The target is a GntR-type helix-turn-helix domain protein from Micromonosporaceae, and the sequence here may be just one domain of it. Its site combines a helical face with a loop near the N-terminus.

Target sequence: MYVRSNLRPMTNPLSAVPLYQQLADLLAGQIERGELRPGQLLPSELHLQQTYDVSRGTVRMAMRVLRERGLITTIQARGSFVAER

Starting binder, a 121-residue nanobody: QVQLQESGGGLVQPGGSLRLSCAASGFAVREDFMSWVRQAPGEGREWVSSISGYGGTTWYADSVKGRFTIARDNVKNTLYLLMDSLKSDDTAVYYCAKANPLGRKGGADYWGQGTQVTVSS

Structure prediction before any mutation:
């Protein structure tokens, strides 16, 4: 079996893009297209983990990216909401 | 019907430059992760660069960082790879891809037919 000694690894088109960034961009797209409207509650962390088959850590980091970009606001004990324009 | 068509490849001397284009139809390049992936003769596919749909964040393989630039033109619905300081190791077929983020079930990666880049002294 000729594995990795003479070949570069098989590559998917997003192999070096962190999962949390991929998730953040998916959600940002939903916001931009109006699929998630201003003031709308985002799915829970657990729901996002299940929907996208990712860890809680990945979800939390993705949400941080969205908050840093001003796309969502998080209210403790209430959840995360699409930011008002 | 998602379609991707690469162009702009060719023969170039070491140190030269090329600009690859990937014309997209059936979706908006602005909305998706887009990537360039290359395959040298007898090797597997190697990821080269990606651009995100929002914010336009870019990523590059270490082997091309500082020499290649990924960009898109949302009006022309076209992805670009500007390649400078080309080396013989850059010789490959270059593919444009519409990426399936997170490897999600029900989604697919879409690939163009590729364009040949040959760097020879």
């Amino acid at each position: 079996m000729y594995v990795r000694s003479n070949l570069r690894p098989m590559t998917n088109p997003l192999s070096a893009v962190p999962l949390y960034q991929q998730l953040a961009d998916l959600l940002a797209g939903q916001i931009e297209r109006g699929e998630l409207r201003p003031g709308q509650l985002l799915p829970s962390e657990l729901h996002l983990q299940q929907t996208y088959d990712v860890s809680r850590g990945t979800v939390r980091m993705a949400m941080r990216v969205l908050r840093e970009r001003g796309l969502i606001t998080t209210i403790q004990a209430r959840g995360s909401f699409v930011a008002e324009r | 019907q998602v379609q991707l068509q690469e162009s702009g490849g060719g023969l170039v001397q070491p140190g030269g430059s090329l600009r690859l284009s990937c014309a997209a139809s059936g979706f908006a390049v602005r909305e998706d992760f887009m990537s360039w992936v290359r395959q040298a003769p007898g090797e597997g596919r190697e990821w080269v660069s990606s651009i995100s749909g929002y914010g336009g964040t870019t990523w590059y393989a270490d082997s091309v960082k500082g020499r290649f630039t990924i960009a898109r033109d949302n009006v022309k619905n076209t992805l670009y790879l500007l390649m400078d300081s080309l080396k013989s190791d850059d010789t490959a077929v270059y593919y444009c891809a519409k990426a399936n983020p997170l490897g999600r079930k029900g989604g697919a990666d879409y690939w163009g037919q590729g364009t040949q880049v040959t760097v020879s002294s």

Numbering runs sequentially along each chain, with no antibody scheme. All structures and effects on binding come from computational prediction, not from laboratory measurement.

In the starting model, the binder surrounds Pro13 in the target's loop. CDR2 lies against target Asp25, while CDR3 reaches target Leu19, Leu23 and Tyr52. This design is the first lead, and each candidate is made from and compared with the current lead.

## Positions 30 and 53

The first candidate has asparagine in place of Arg30, which forms a salt bridge with target Glu32, and lysine in place of Gly53, whose backbone hydrogen-bonds to target Asp25. The predicted verdict is strongly detrimental. No reliable pose emerges. Losing the charge pair or crowding the CDR2 turn could be responsible.

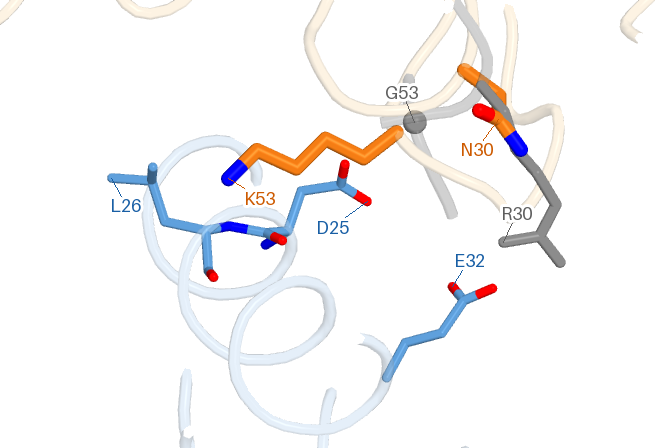
Lysine in place of Gly53 and asparagine in place of Arg30, overlaid on the earlier pose, with old side chains gray, new ones orange and target Asp25, Leu26 and Glu32 blue. Dashes in these pictures mark polar contacts in a single prediction; a bond that most other predictions lack is treated as absent in the text.

## Positions 32 and 55

Next come asparagine in place of Asp32 and isoleucine in place of Gly55. Neither original residue touches the target consistently. Introduced together, they are a predicted improvement, and this candidate becomes the current lead.

Ile55 rests against target Ala24, Asp25, Ala28 and Arg69, with backbone hydrogen bonds to Asp25 and Arg69. Binder Tyr54 gains a hydrogen bond to target Arg33, while binder Arg104 leaves target Tyr52. Since Asn32 makes no steady contact, covering the alanine patch is the likelier cause, though the mutations are not separated.

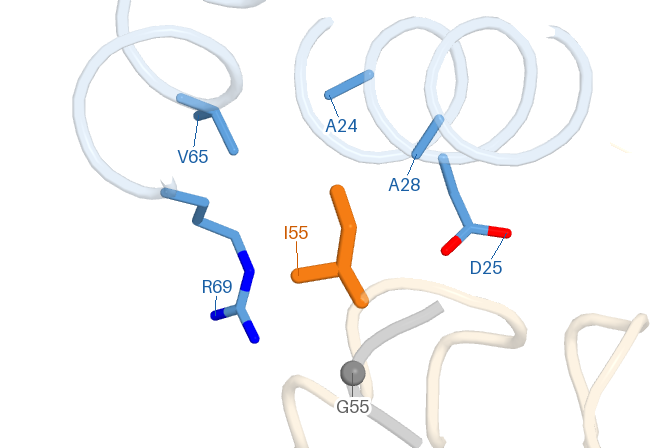
Isoleucine in place of Gly55, with target Ala24, Asp25, Ala28 and Arg69.

## Position 110

Phenylalanine in place of Tyr110 removes a hydroxyl from a CDR3 residue with no stable target contact. Predicted binding parallels that of the current lead, which is kept. Phe110 also stays off the interface, probably explaining the indifference, although binder Arg45 loses contact with target Met10.

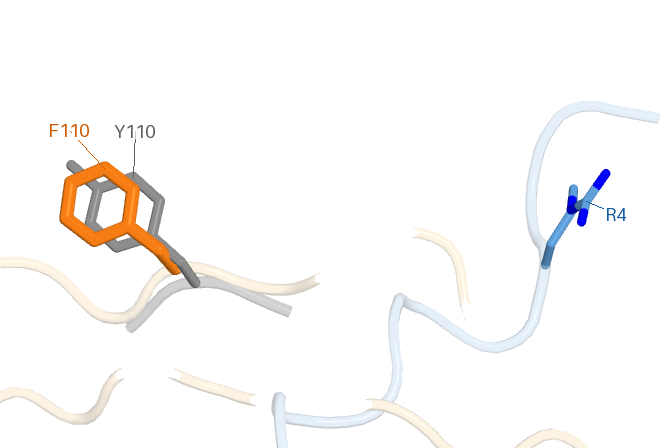
Phenylalanine in place of Tyr110, with target Arg4.

## Positions 55 and 57

This candidate puts arginine in place of Ile55, which covers the target's alanine patch, and asparagine in place of Thr57, which grazes target Gln21. The pair appears to impair predicted binding severely, leaving the pose uncertain. A positive charge beside target Arg69 may be unfavorable, but Asn57 could contribute.

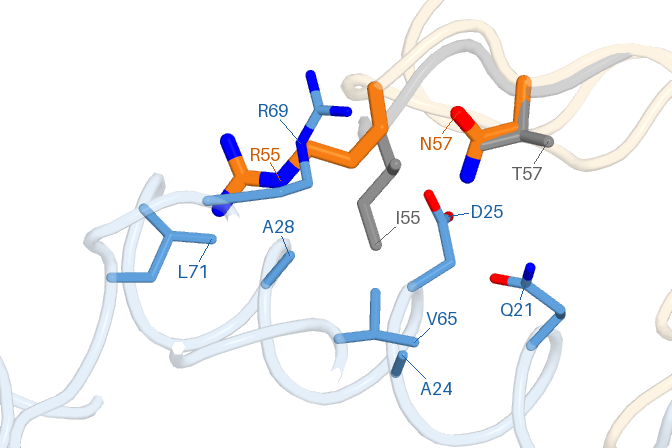
Arginine in place of Ile55 and asparagine in place of Thr57, overlaid on the earlier pose near target Gln21, Asp25 and Arg69.

## Position 50

Methionine in place of Ser50 replaces a side chain that hydrogen-bonds to the backbone of target Pro13. The computed verdict is heavily detrimental. Met50 touches target Pro13, Leu14 and Val17, but the hydrogen bond is gone, and binder Ser35 also loses its hold on Pro13. Added nonpolar bulk apparently cannot replace a close polar fit.

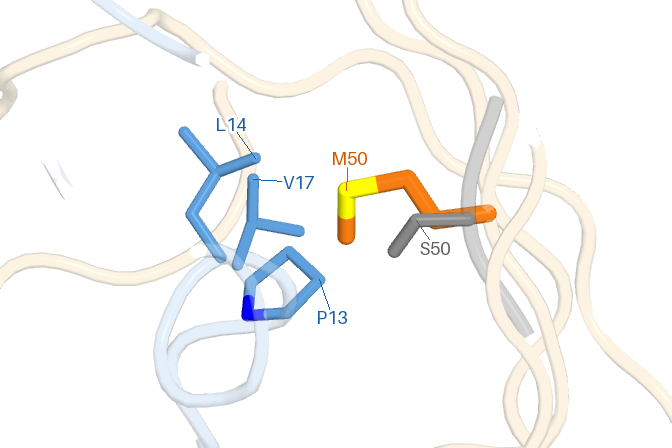
Methionine in place of Ser50, with target Pro13, Leu14 and Val17.

## Positions 55 and 104

Here histidine stands in place of Ile55, on the target's alanine patch, and methionine in place of Arg104, which lies against target Leu26. Together they are a major setback for predicted binding. With no dependable pose, contacts cannot explain it, though a polar ring may suit the patch poorly.

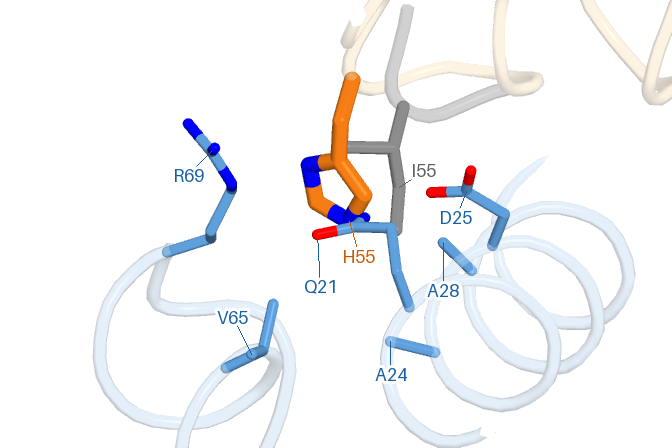
Histidine in place of Ile55, with target Ala24, Asp25, Ala28 and Arg69.

## Position 100

Lysine in place of Asn100 changes a CDR3 residue that only brushes target Leu14. The variant underperforms the current lead in predicted binding. Lys100 is equally peripheral, yet binder Pro101 and Arg104 both lose target Leu26, suggesting an indirect effect on the shape of CDR3.

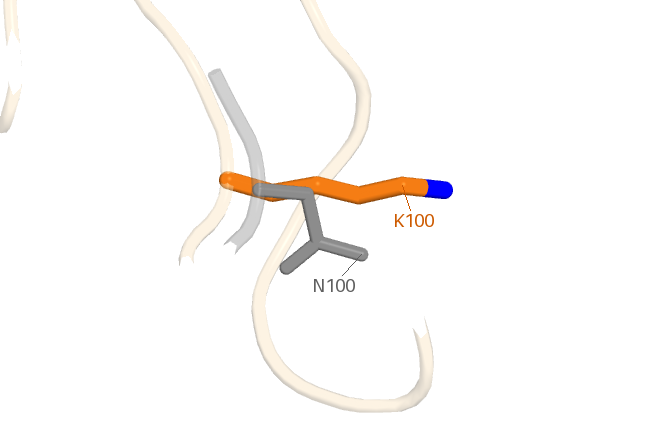
Lysine in place of Asn100, with no target residue near enough to draw.

## Positions 33 and 52

Threonine goes in place of Phe33, whose ring meets target Leu14, Val17, Gln22 and Asp25, and arginine in place of Ser52, also against Asp25. The combination appears to weaken modelled binding greatly, and no trustworthy pose results. Threonine may leave a gap, or arginine may be too large despite its complementary charge.

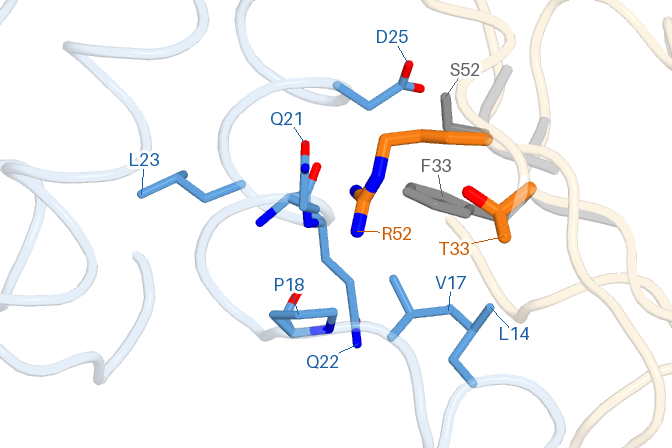
Threonine in place of Phe33 and arginine in place of Ser52, overlaid on the earlier pose near target Leu14, Val17, Gln22 and Asp25.

## Positions 102 and 109

This candidate has histidine in place of Leu102 and tyrosine in place of Asp109. The leucine nestles among target Leu19, Gln22, Leu23, Leu26 and Tyr52, and the aspartate touches target Pro13. The prediction is sharply detrimental, and the binder cannot be placed confidently. Polarity in a largely hydrophobic pocket and bulk beside the proline are both plausible causes.

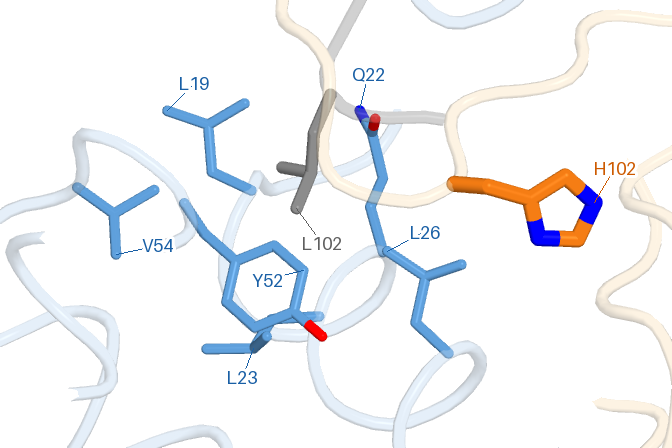
Histidine in place of Leu102, overlaid on the earlier pose among target Leu19, Leu23, Leu26 and Tyr52.

## Positions 55 and 102

Tyrosine in place of Ile55 and threonine in place of Leu102 alter the residues on the target's alanine patch and in its leucine-lined pocket. In this binder, they are a large predicted setback. The pose shifts: Tyr55 loses target Ala24 and the backbone hydrogen bond to target Arg69, while Thr102 only skims target Gln22 and Tyr52. An oversized ring, an underfilled pocket or both may be responsible.

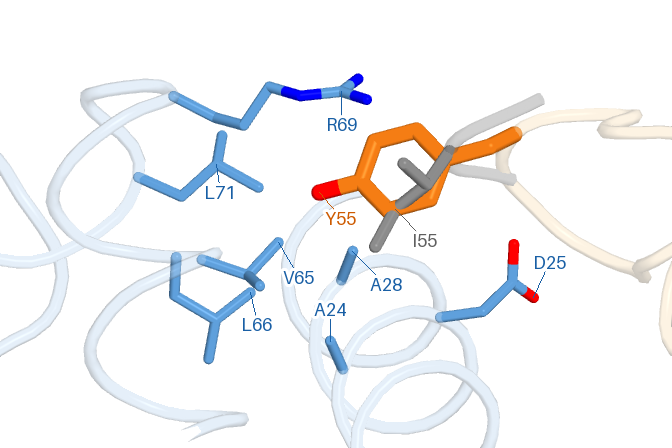
Tyrosine in place of Ile55, with target Ala24, Asp25, Ala28 and Arg69.

## Positions 55 and 105

Valine in place of Ile55 shortens the side chain on the alanine patch, and tyrosine in place of Lys105 changes a residue without lasting target contact. Modelled binding falls far below that of the current lead. Tyr105 gains contacts with target Thr51 and Tyr52. Val55 touches target Val65 and Arg69 but neither alanine, and binder Tyr54 loses its bond to target Arg33. These losses may outweigh the gains.

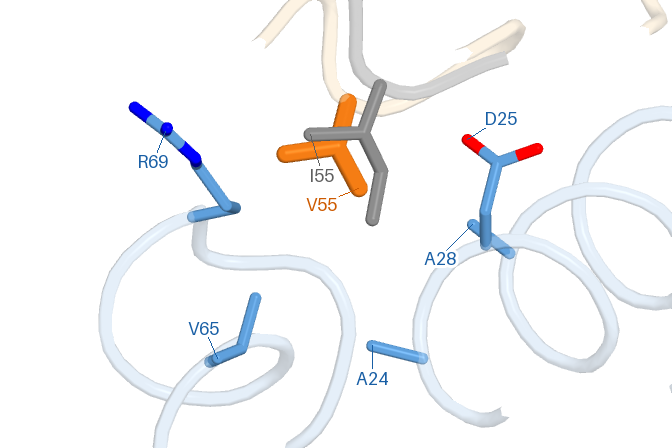
Valine in place of Ile55, with target Ala24, Ala28, Val65 and Arg69.

## Positions 33 and 100

Isoleucine goes in place of both Phe33, which spans target Leu14, Val17, Gln22 and Asp25, and Asn100, at the edge of target Leu14. This appears to impair predicted binding badly. The binder shifts, Ile33 loses target Val17, and Ile100 remains marginal. A branched side chain may substitute poorly for the flat ring, although position 100 is also sensitive on its own.

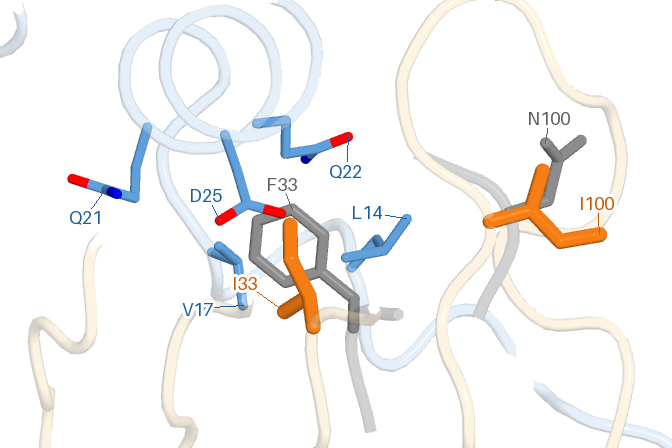
Isoleucine in place of Phe33 and Asn100, with target Leu14, Val17, Gln22 and Asp25.

## Leucine at position 55

Leucine in place of Ile55 moves the branch point of the side chain touching target Ala24, Asp25, Ala28 and Arg69. The predicted verdict is beneficial, and this becomes the current lead, retaining Asn32. Leu55 keeps the same partners and backbone hydrogen bonds, so the contacts do not explain the gain. Branching farther from the backbone may fit the turn more comfortably.

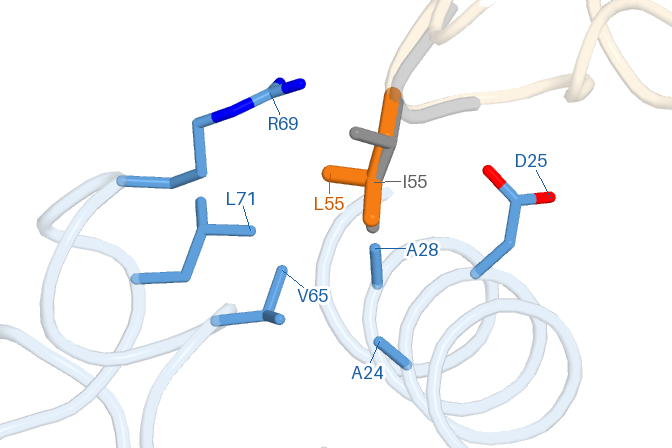
Leucine in place of Ile55, with target Ala24, Asp25, Ala28 and Arg69.

## Positions 28 and 55

Threonine in place of the binder's Ala28, which has no steady target contact, accompanies glycine in place of Leu55, on the alanine patch. The pair is a severe setback for computed binding. Thr28 stays off the interface, Gly55 scarcely reaches target Asp25 and Arg69, and binder Thr57 loses its hydrogen bond to that arginine. Uncovering the patch is the likelier cause.

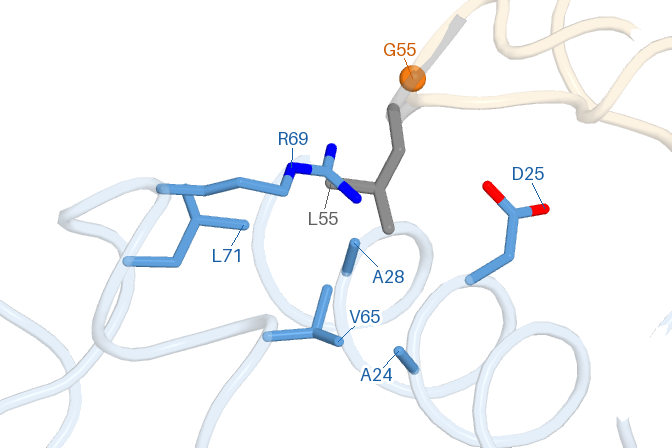
Glycine in place of Leu55, with target Ala24, Asp25, Ala28 and Arg69.

## Position 109

Glycine in place of Asp109 removes a side chain resting on target Pro13. The variant's predicted binding trails that of the current lead. Gly109 hardly meets the proline, and binder Pro101 and Leu102 lose target Leu26, perhaps because CDR3 becomes looser.

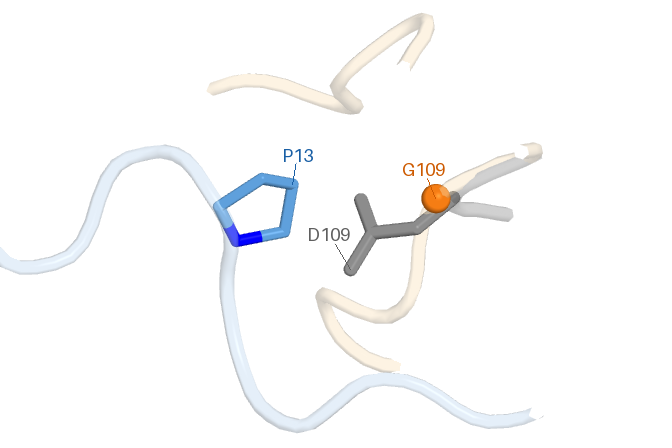
Glycine in place of Asp109 beside target Pro13, with the old binder overlaid on the new pose.

## Valine at position 55

Valine in place of Leu55 trims the residue covering target Ala24, Asp25, Ala28 and Arg69. The mutation appears to impair modelled binding greatly. Val55 still touches target Asp25 and Arg69, but loses both alanines and its backbone hydrogen bonds. As the sole mutation, it suggests that this position needs reach as well as hydrophobicity.

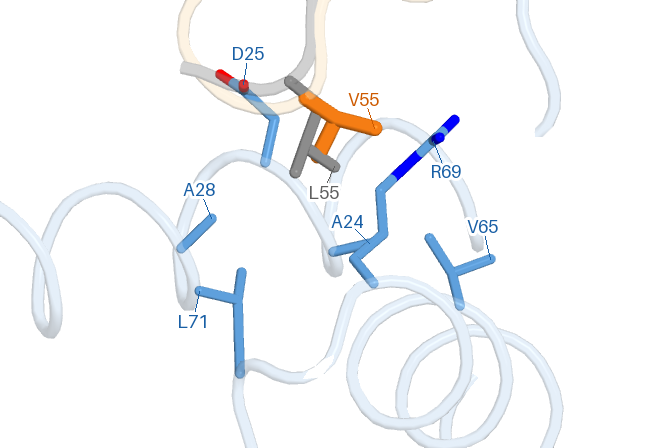
Valine in place of Leu55, with target Ala24, Asp25, Ala28 and Arg69.

## Positions 35 and 101

This candidate has phenylalanine in place of Ser35, which hydrogen-bonds to the backbone of target Pro13, and serine in place of Pro101, which contacts target Leu26. The computed verdict is strongly detrimental. Phe35 meets target Pro13 and Val17 without the hydrogen bond, and Ser101 only grazes target Leu14. Losing either the polar anchor or the proline's packing and rigidity could account for it.

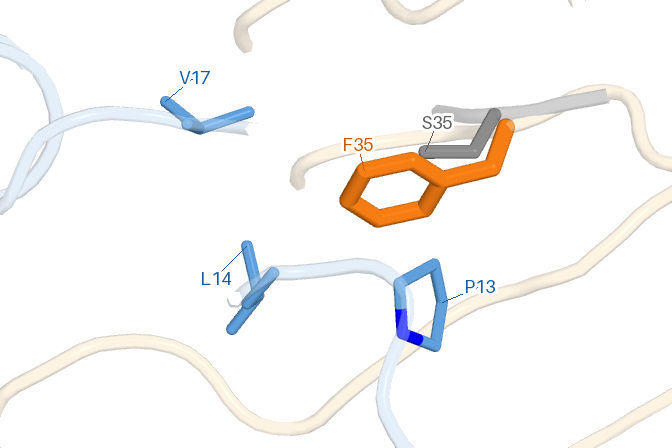
Phenylalanine in place of Ser35, with target Pro13, Leu14 and Val17.

## The resulting design and the target's preferences

The best design carries asparagine in place of Asp32 and leucine in place of Gly55, and is predicted to bind far better than the start. The contribution of Asn32 is never isolated.

Final sequence: QVQLQESGGGLVQPGGSLRLSCAASGFAVRENFMSWVRQAPGEGREWVSSISGYLGTTWYADSVKGRFTIARDNVKNTLYLLMDSLKSDDTAVYYCAKANPLGRKGGADYWGQGTQVTVSS

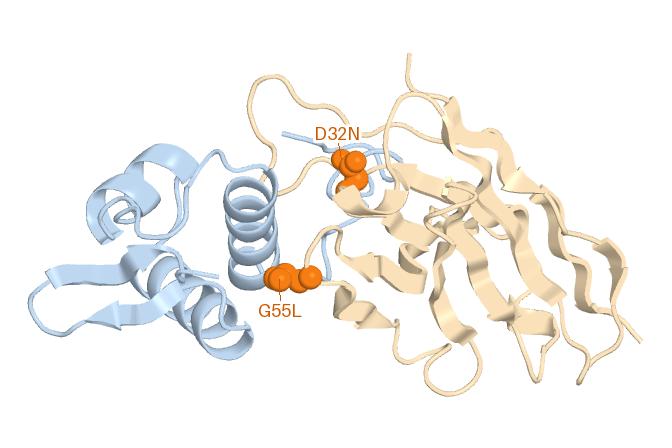
The whole final complex, with the target pale blue, the binder pale orange and side chains that differ from the start as orange spheres.

The predictions favor a medium-sized aliphatic residue at binder position 55, covering target Ala24 and Ala28 while its backbone bonds to target Asp25 and Arg69. Leucine leads isoleucine, and valine is far behind. Glycine, arginine, histidine and tyrosine fare poorly, though only alongside other mutations.

Around target Pro13, they favor the binder's small hydrogen-bonding Ser50 and probably Ser35, along with Asp109. Binder Asn100 is preferred to lysine despite little direct contact. Paired mutations give less certain support for keeping the binder's aromatic Phe33, hydrophobic Leu102, rigid Pro101, compact Ser52 and Gly53, and positive Arg30 opposite target Glu32. Overall, the models argue against bulk beside the target's loop, polar replacements on its hydrophobic patches, and new contacts that come at the cost of existing backbone hydrogen bonds.